The target is a cyclic-phosphate processing receiver domain-containing protein from Paenibacillus.

Target sequence: MIHVYLDDFRHCPEGFVLAKNAEECKLLIDLEDIDILSLDFDLGWNEPTGYEVVQHLIQTARFPRCIYLHTSSMYGRQQMYDALRQVLPATYELYARPMNRDELEKLAKRKKAKEEHYE

Starting nanobody, numbered sequentially rather than by an antibody scheme: QVQLVESGGGLVQPGGSLRLSCAASRSIAGANEVGWYRQAPGKERESVASHASSGTLLYADSVKGRFTISRDNAKNTVYLQMNSLKPEDTAVYYCTTFVPTTAWRSWGQGTQVTVSS

This is the structural model for those sequences.
């Protein structure tokens, strides 16, 4: 499983695969098993918004177990949340906020512990 | 698809006011959101004000109480009244619309606002 971070500007957190636009993110959704997906809304000037990724998730039903909406777009965050909330299974997590420091640290520690186990 | 043209930018002293206008080439009544973004050099674009089709108004904390978004559907025009301007408000201001069915924003070319003491 991988974790995916959709953003055209911000630093990609440790333990995440960066998708710089909606097309790259949709390809990862199609080809990989994603545990955590963290979405921005506003991407490049000549790019679709992160809402295109939301539409893709709905159309394919390939839902990550945990979705964060880390965008600073007030309107975009609400639109993505409302669309996903209507279709996500009850056991799936949806947060209208970025991951906080504690959540990111736990993810980094789990990856480090996993690497030490195999080495 | 829709063309957006901003006007009303310029140089203003701190504490001054400007009114930005955004003329749309087609009706904006069907847009789920119209809004204003700004981008200062070397910074990420940020949402400043948003006017949803529901009537909900949203403002960035940094401009709340100083800026007012409005729209005139008869004129296909969106406005941003900017009062009590600060040097930190210096940026290129962009008008935008969003339609969920395409998942795209339409953007204007931008108008420069400079607040200089």
């Amino acid at each position: 499983m991988i974790h995916v971070y959709l953003d055209d500007f911000r630093h990609c957190p440790e333990g995440f695969v960066l998708a710089k636009n909606a097309e790259e993110c949709k390809l990862l959704i199609d080809l990989e098993d994603i545990d955590i997906l963290s979405l921005d809304f506003d991407l490049g000037w000549n790019e679709p918004t992160g809402y295109e990724v939301v539409q893709h998730l709905i159309q394919t039903a390939r839902f990550p177990r945990c979705i964060y909406l880390h965008t600073s777009s007030m309107y975009g965050r609400q639109q993505m949340y409302d669309a996903l909330r209507q279709v996500l299974p009850a056991t799936y997590e949806l947060y209208a906020r970025p991951m906080n420091r504690d959540e990111l640290e736990k993810l980094a520690k789990r990856k480090k512990a996993k690497e030490e186990h195999y080495e | 698809q829709v063309q957006l043209v901003e006007s009303g930018g310029g140089l203003v002293q701190p504490g001054g006011s400007l009114r930005l206008s955004c003329a749309a080439s087609r009706s904006i009544a069907g847009a789920n959101e119209v809004g204003w973004y700004r981008q200062a050099p070397g910074k990420e674009r940020e949402s400043v004000a948003s006017h949803a089709s529901s009537g909900t108004l949203l403002y960035a904390d940094s401009v709340k109480g100083r800026f007012t978004i409005s729209r005139d559907n008869a004129k296909n025009t969106v406005y941003l009244q900017m009062n009590s301007l600060k040097p930190e408000d210096t940026a290129v201001y962009y008008c935008t619309t969003f339609v969920p069915t395409t998942a795209w924003r339409s953007w204007g070319q931008g108008t420069q606002v400079t607040v200089s003491s």

All structures and effects described here come from computational prediction, and none has been confirmed by experiment.

What does N32->D do in the nanobody's CDR1?

Prediction: The design is predicted to bind better. N32 hydrogen bonds to target Y75 through its backbone, whereas D32 uses its side chain. A carboxylate is a good acceptor for a tyrosine hydroxyl, which may explain the gain. The mutation is carried forward.

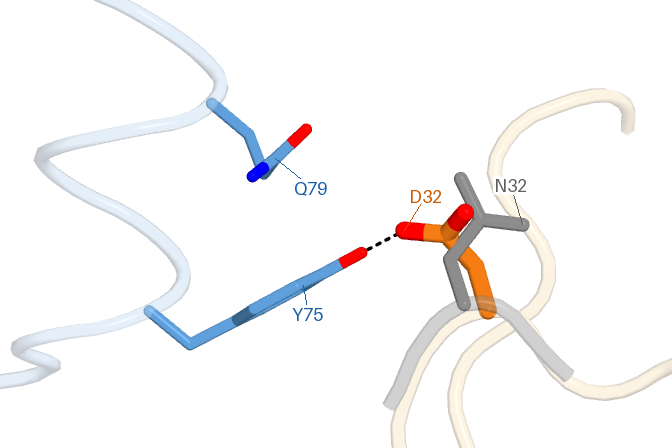
N32->D beside target Y75 and Q79, with the old side chain in gray, the new one in orange and target residues in blue. Here and below, any dashes link polar atoms that lie close in one sampled model; some don't hold up in repeat predictions, and the text doesn't count them.

What happens when Y59->F in CDR2 joins F98->S and T101->N in CDR3?

Prediction: Computed binding goes down sharply from the best design so far. F98 nestles among target F41, T49, Y51 and Y75, and the small, polar serine keeps no lasting contact there. Binder position 59 only grazes target M74 either way, and N101 loses a faint contact with target Q55. Binder T102 moves against target F41, T49 and Y51, but hydrogen bonds from binder D32, P100 and A103 are lost. Removing the ring from an aromatic cluster is the likeliest cause, though the mutations are not separated.

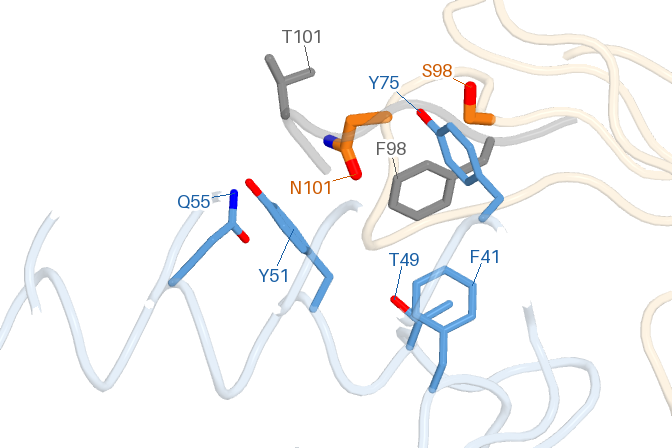
F98->S and T101->N with target F41, T49, Y51, Q55 and Y75.

How does the nanobody fare with D32->W and E33->D in CDR1 and L58->V in CDR2?

Prediction: It is predicted to bind far worse, and it cannot be placed reliably on the target. All three original residues meet target Y75: D32 by a hydrogen bond, E33 and L58 by packing, with L58 also reaching target M74. Adding bulk at one position while shortening the others may spoil the fit around that tyrosine, but no single mutation can be blamed.

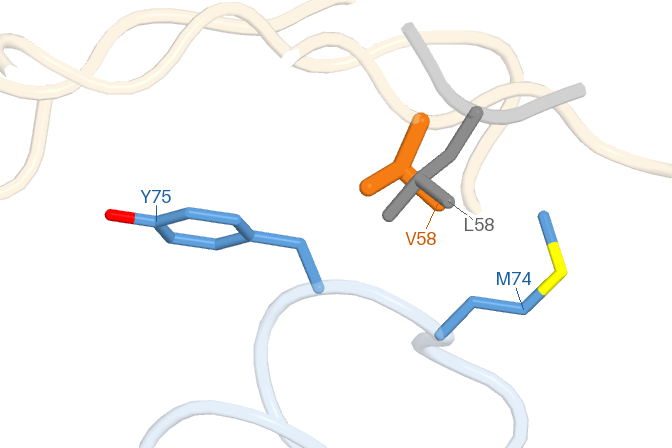
L58->V with target M74 and Y75.

What about T101->A alone, in CDR3?

Prediction: Computed binding stays about the same. Threonine and alanine both just brush target Q55, so the threonine hydroxyl seems to contribute little. The design with only N32->D remains the best so far.

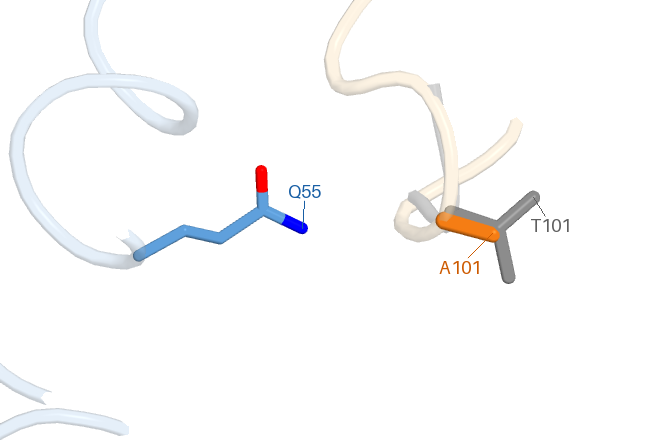
T101->A near target Q55.

What is the effect of W104->R in CDR3?

Prediction: Computed binding goes up. The tryptophan lies along N46, E47 and P48 in a target loop. Arginine gives up the E47 contact, still rests against P48 and hydrogen bonds to the backbone of N46. A flexible hydrogen bond donor plausibly suits this polar, acidic loop better than a large ring does. The best design so far now carries N32->D and W104->R.

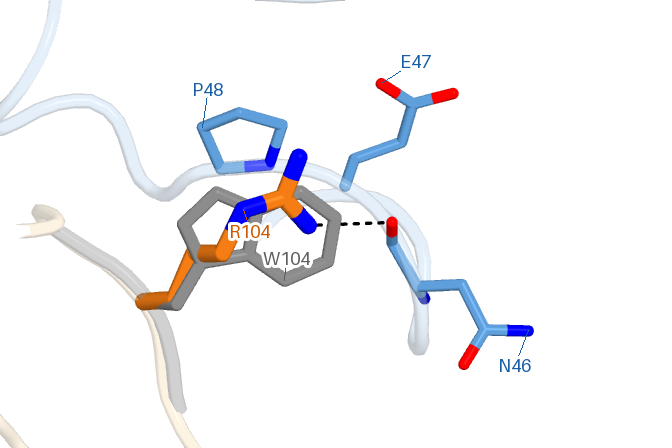
W104->R along target N46, E47 and P48.

What does T101->A do with R104 in place?

Prediction: Again, computed binding is essentially unchanged. This CDR3 position sits at the edge of the interface and skims target Q55 with either side chain. The mutation is not adopted here.

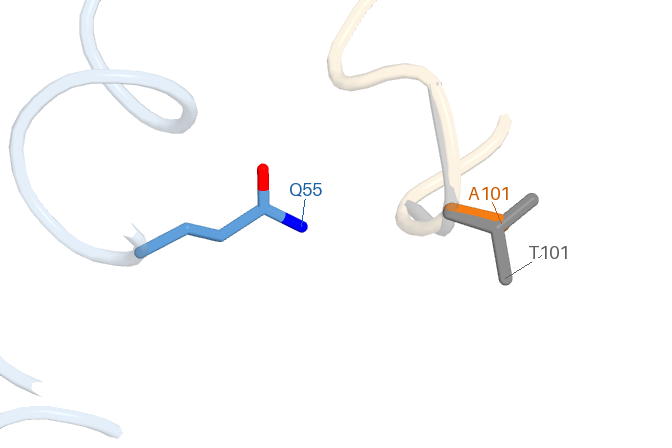
T101->A and target Q55, in the nanobody carrying R104.

How does A52->S in CDR2 affect the design?

Prediction: It is predicted to bind about as well as the best design so far. Both small residues make only glancing contact with target Y75, and the added hydroxyl finds no hydrogen bond partner on the target. The alanine stays.

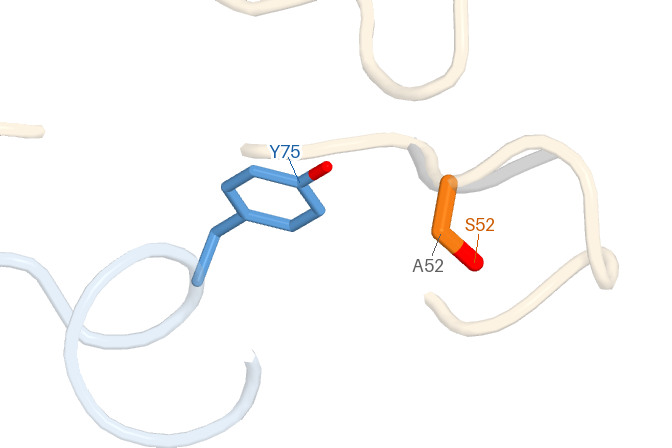
A52->S next to target Y75.

What comes of combining D32->N in CDR1, A52->S in CDR2 and T102->L in CDR3?

Prediction: The combination is predicted to bind much worse. N32 loses the aspartate's hydrogen bond to target Y75, and S52 remains at the fringe of that ring. Binder position 102 has no consistent target contact as threonine or leucine. Elsewhere, binder L58 slips off target Y75 while binder P100 settles against target Y51. Since A52->S is neutral alone, suspicion falls on the other two mutations, although their shares are unknown.

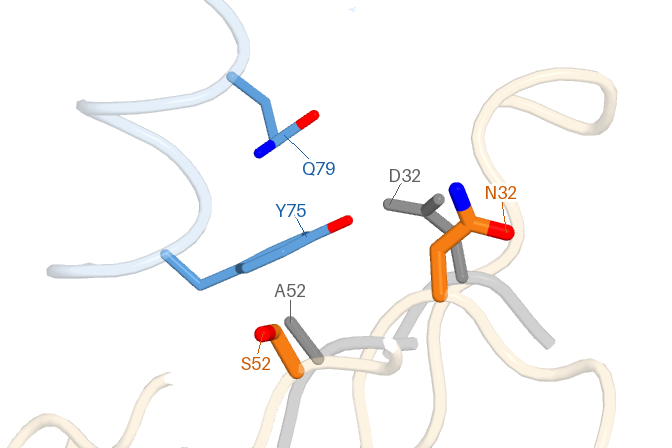
D32->N and A52->S with target Y75 and Q79.

And T102->E by itself, in CDR3?

Prediction: Computed binding falls steeply. Neither threonine nor glutamate holds a contact with the target, so direct contacts do not explain it. As in the design containing T102->L, binder L58 leaves target Y75 and binder P100 meets target Y51. The shared shift suggests that T102 helps set the shape of CDR3, and with it the way the nanobody sits.

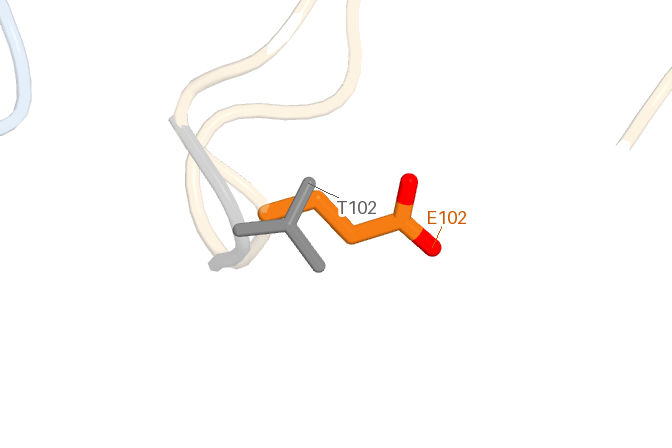
T102->E, with no target residue near enough to be drawn.

What follows from A103->V in CDR3?

Prediction: The design is predicted to bind far worse. The backbone of A103 hydrogen bonds to target T49, including a bond to its main chain, while the residue fits against target Y51 and E52. Valine keeps those bonds and the E52 contact but loses Y51. Binder P100 also loses its backbone hydrogen bond to target Q55, and binder L58 parts from target Y75. The space probably fits a methyl group, so a branched side chain pushes the loop out of position.

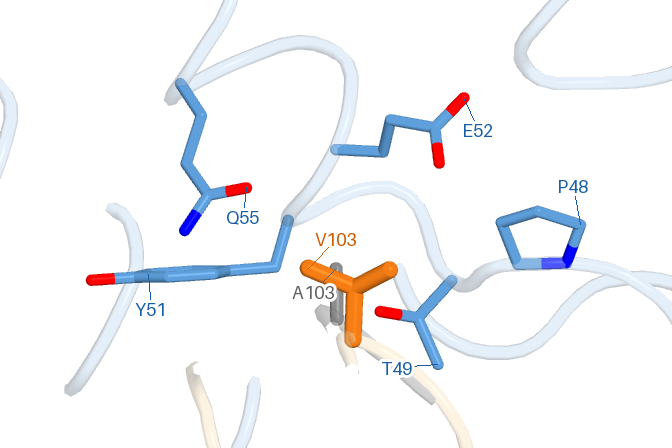
A103->V among target P48, T49, Y51, E52 and Q55.

How do D32->M in CDR1 and F98->I and A103->R in CDR3 work together?

Prediction: Computed binding drops a long way. M32 cannot replace the hydrogen bond to target Y75. I98 still meets target F41 and Y75, but not T49 or Y51. R103 loses the backbone hydrogen bonds to target T49 and only skims the surface. The framework shifts too: binder R45 lets go of target L43 and W45, and binder Y37 no longer lies against target D42. New contacts from binder S47 to target M74 and binder A52 to target Y75 evidently do not compensate. The nanobody appears to be reseated, though which mutation drives this is unresolved.

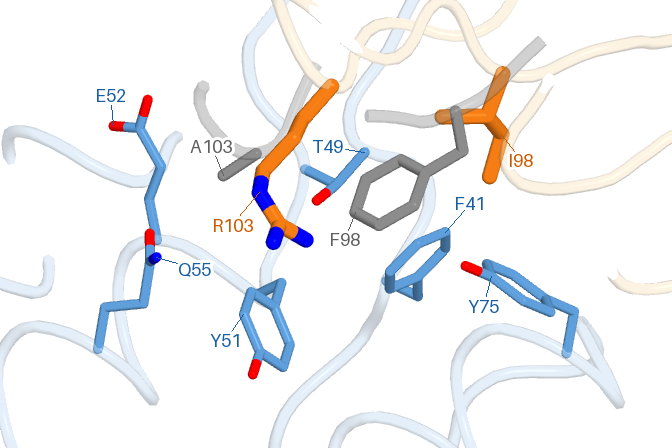
A103->R and F98->I with target F41, T49, Y51, E52, Q55 and Y75.

What does A31->V do in CDR1?

Prediction: There is no real change in computed binding. Neither side chain engages the target consistently, so the extra hydrophobic surface probably has nothing to cover. The best design so far is unchanged.

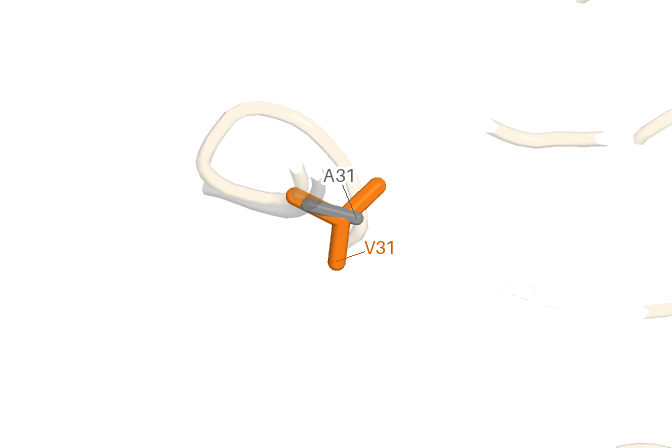
A31->V, with no target residue within drawing range.

What happens with F98->Y in CDR3?

Prediction: This design is predicted to bind much worse. Tyrosine keeps the contacts with target F41, T49 and Y75 and adds a hydrogen bond to T49, but loses target Y51. Binder Y37 and S47 move against target S73, and S47 also meets target M74. Meanwhile binder E44 stops resting on target F9, and binder R45 releases target L43 and W45. Accommodating the hydroxyl seems to tilt the nanobody, costing more than the new bond returns.

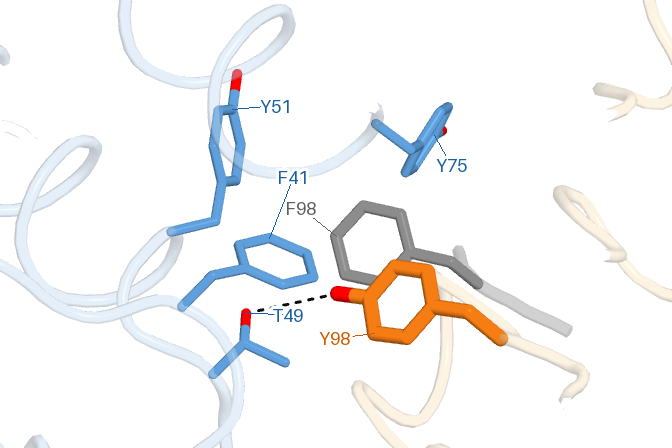
F98->Y among target F41, T49, Y51 and Y75.

What about D32->W and E33->V in CDR1 together with A103->M in CDR3?

Prediction: Computed binding goes far down, and no dependable bound arrangement emerges. The mutations alter the D32 and E33 contacts with target Y75 and enlarge the alanine beside target T49, Y51 and E52. Crowding at position 103 would agree with the valine and arginine designs, but D32->W also appears in the other design that cannot be placed, so the cause remains open.

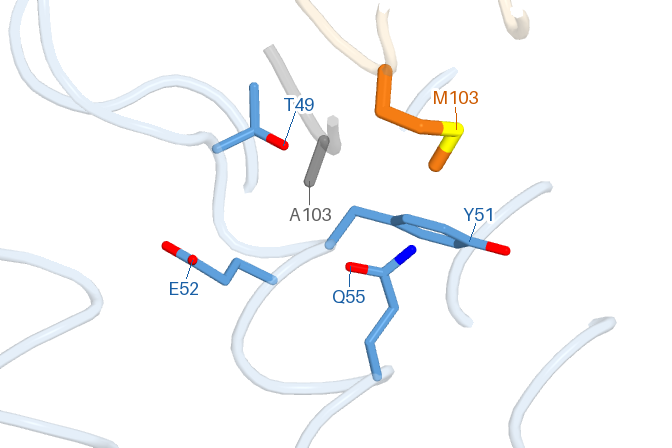
A103->M laid onto the earlier design's pose, with target T49, Y51, E52 and Q55.

What results from D32->N in CDR1 with P100->M and T101->A in CDR3?

Prediction: The design is predicted to bind better. M100 keeps the proline's backbone hydrogen bond to target Q55 and adds packing against target Y51 and Q79. N32 gives up the hydrogen bond to target Y75, A101 still just brushes target Q55, and binder A52 moves closer against target Y75. T101->A is neutral alone and D32->N undoes an earlier gain, so the long, flexible methionine is the likeliest source of the improvement, though it is never tested alone. All three mutations are carried forward.

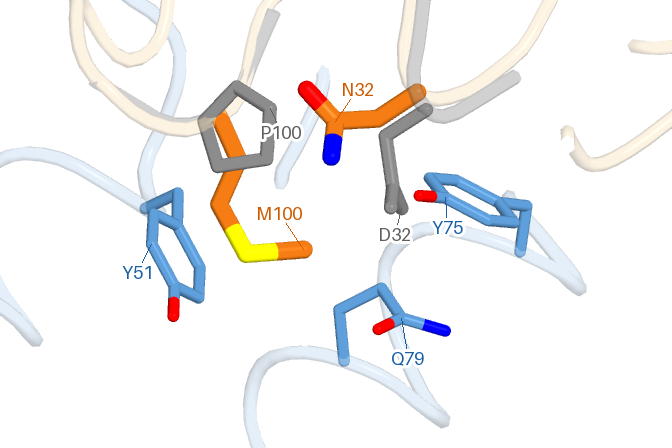
P100->M and D32->N with target Y51, Y75 and Q79.

How does F98->H in CDR3 compare with the best design so far?

Prediction: Computed binding is much lower. Histidine still touches target F41, T49 and Y75 and hydrogen bonds to the last two, but it loses target Y51, as serine, isoleucine and tyrosine do. The site appears to value a full, nonpolar ring above extra hydrogen bonds.

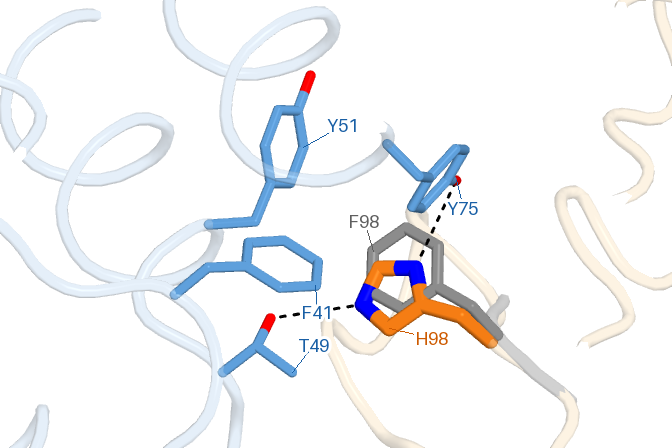
F98->H among target F41, T49, Y51 and Y75.

The best design overall carries P100->M, T101->A and W104->R, with position 32 back to its original asparagine. It is predicted to bind far better than the starting nanobody, and its interface is modelled with confidence.

Final sequence: QVQLVESGGGLVQPGGSLRLSCAASRSIAGANEVGWYRQAPGKERESVASHASSGTLLYADSVKGRFTISRDNAKNTVYLQMNSLKPEDTAVYYCTTFVMATARRSWGQGTQVTVSS

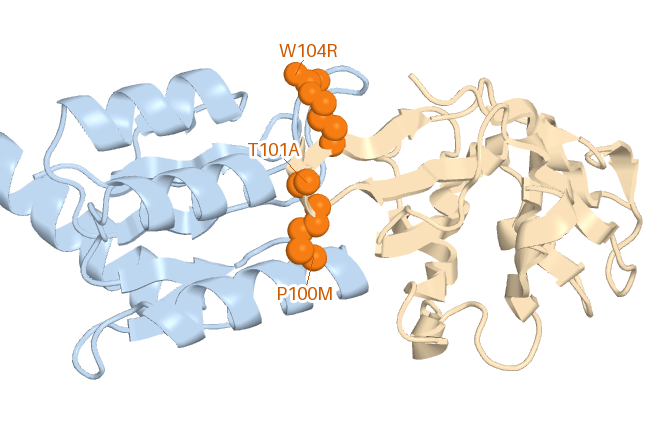
The whole final complex, with the target in pale blue, the binder in pale orange and the side chains that differ from the start as orange spheres.

The predictions favor a binder whose CDR3 fits closely around target Y51. They call for phenylalanine at binder position 98, among target F41, T49, Y51 and Y75, and alanine at 103, where the backbone bonds to target T49. Arginine is favored over tryptophan at 104, donating a hydrogen bond to the target N46 backbone. Methionine at 100 probably helps by reaching target Y51 and Q79.

Around this core, binder E33, A52 and L58 surround target Y75, with L58 also covering target M74. Aspartate at 32 helps in the starting design but is not essential. Binder Y37 and R105 pair with target D42, binder E44 forms a salt bridge with target R10, and binder R45, Y94 and W107 enclose target W45. These last six residues are never mutated, so their importance rests on modelled contacts alone.

The modest changes tried alone at binder positions 31, 52 and 101 make little difference. The predictions argue against polar or smaller residues at 98, anything larger than alanine at 103, and replacing T102, even though it makes no lasting contact with the target.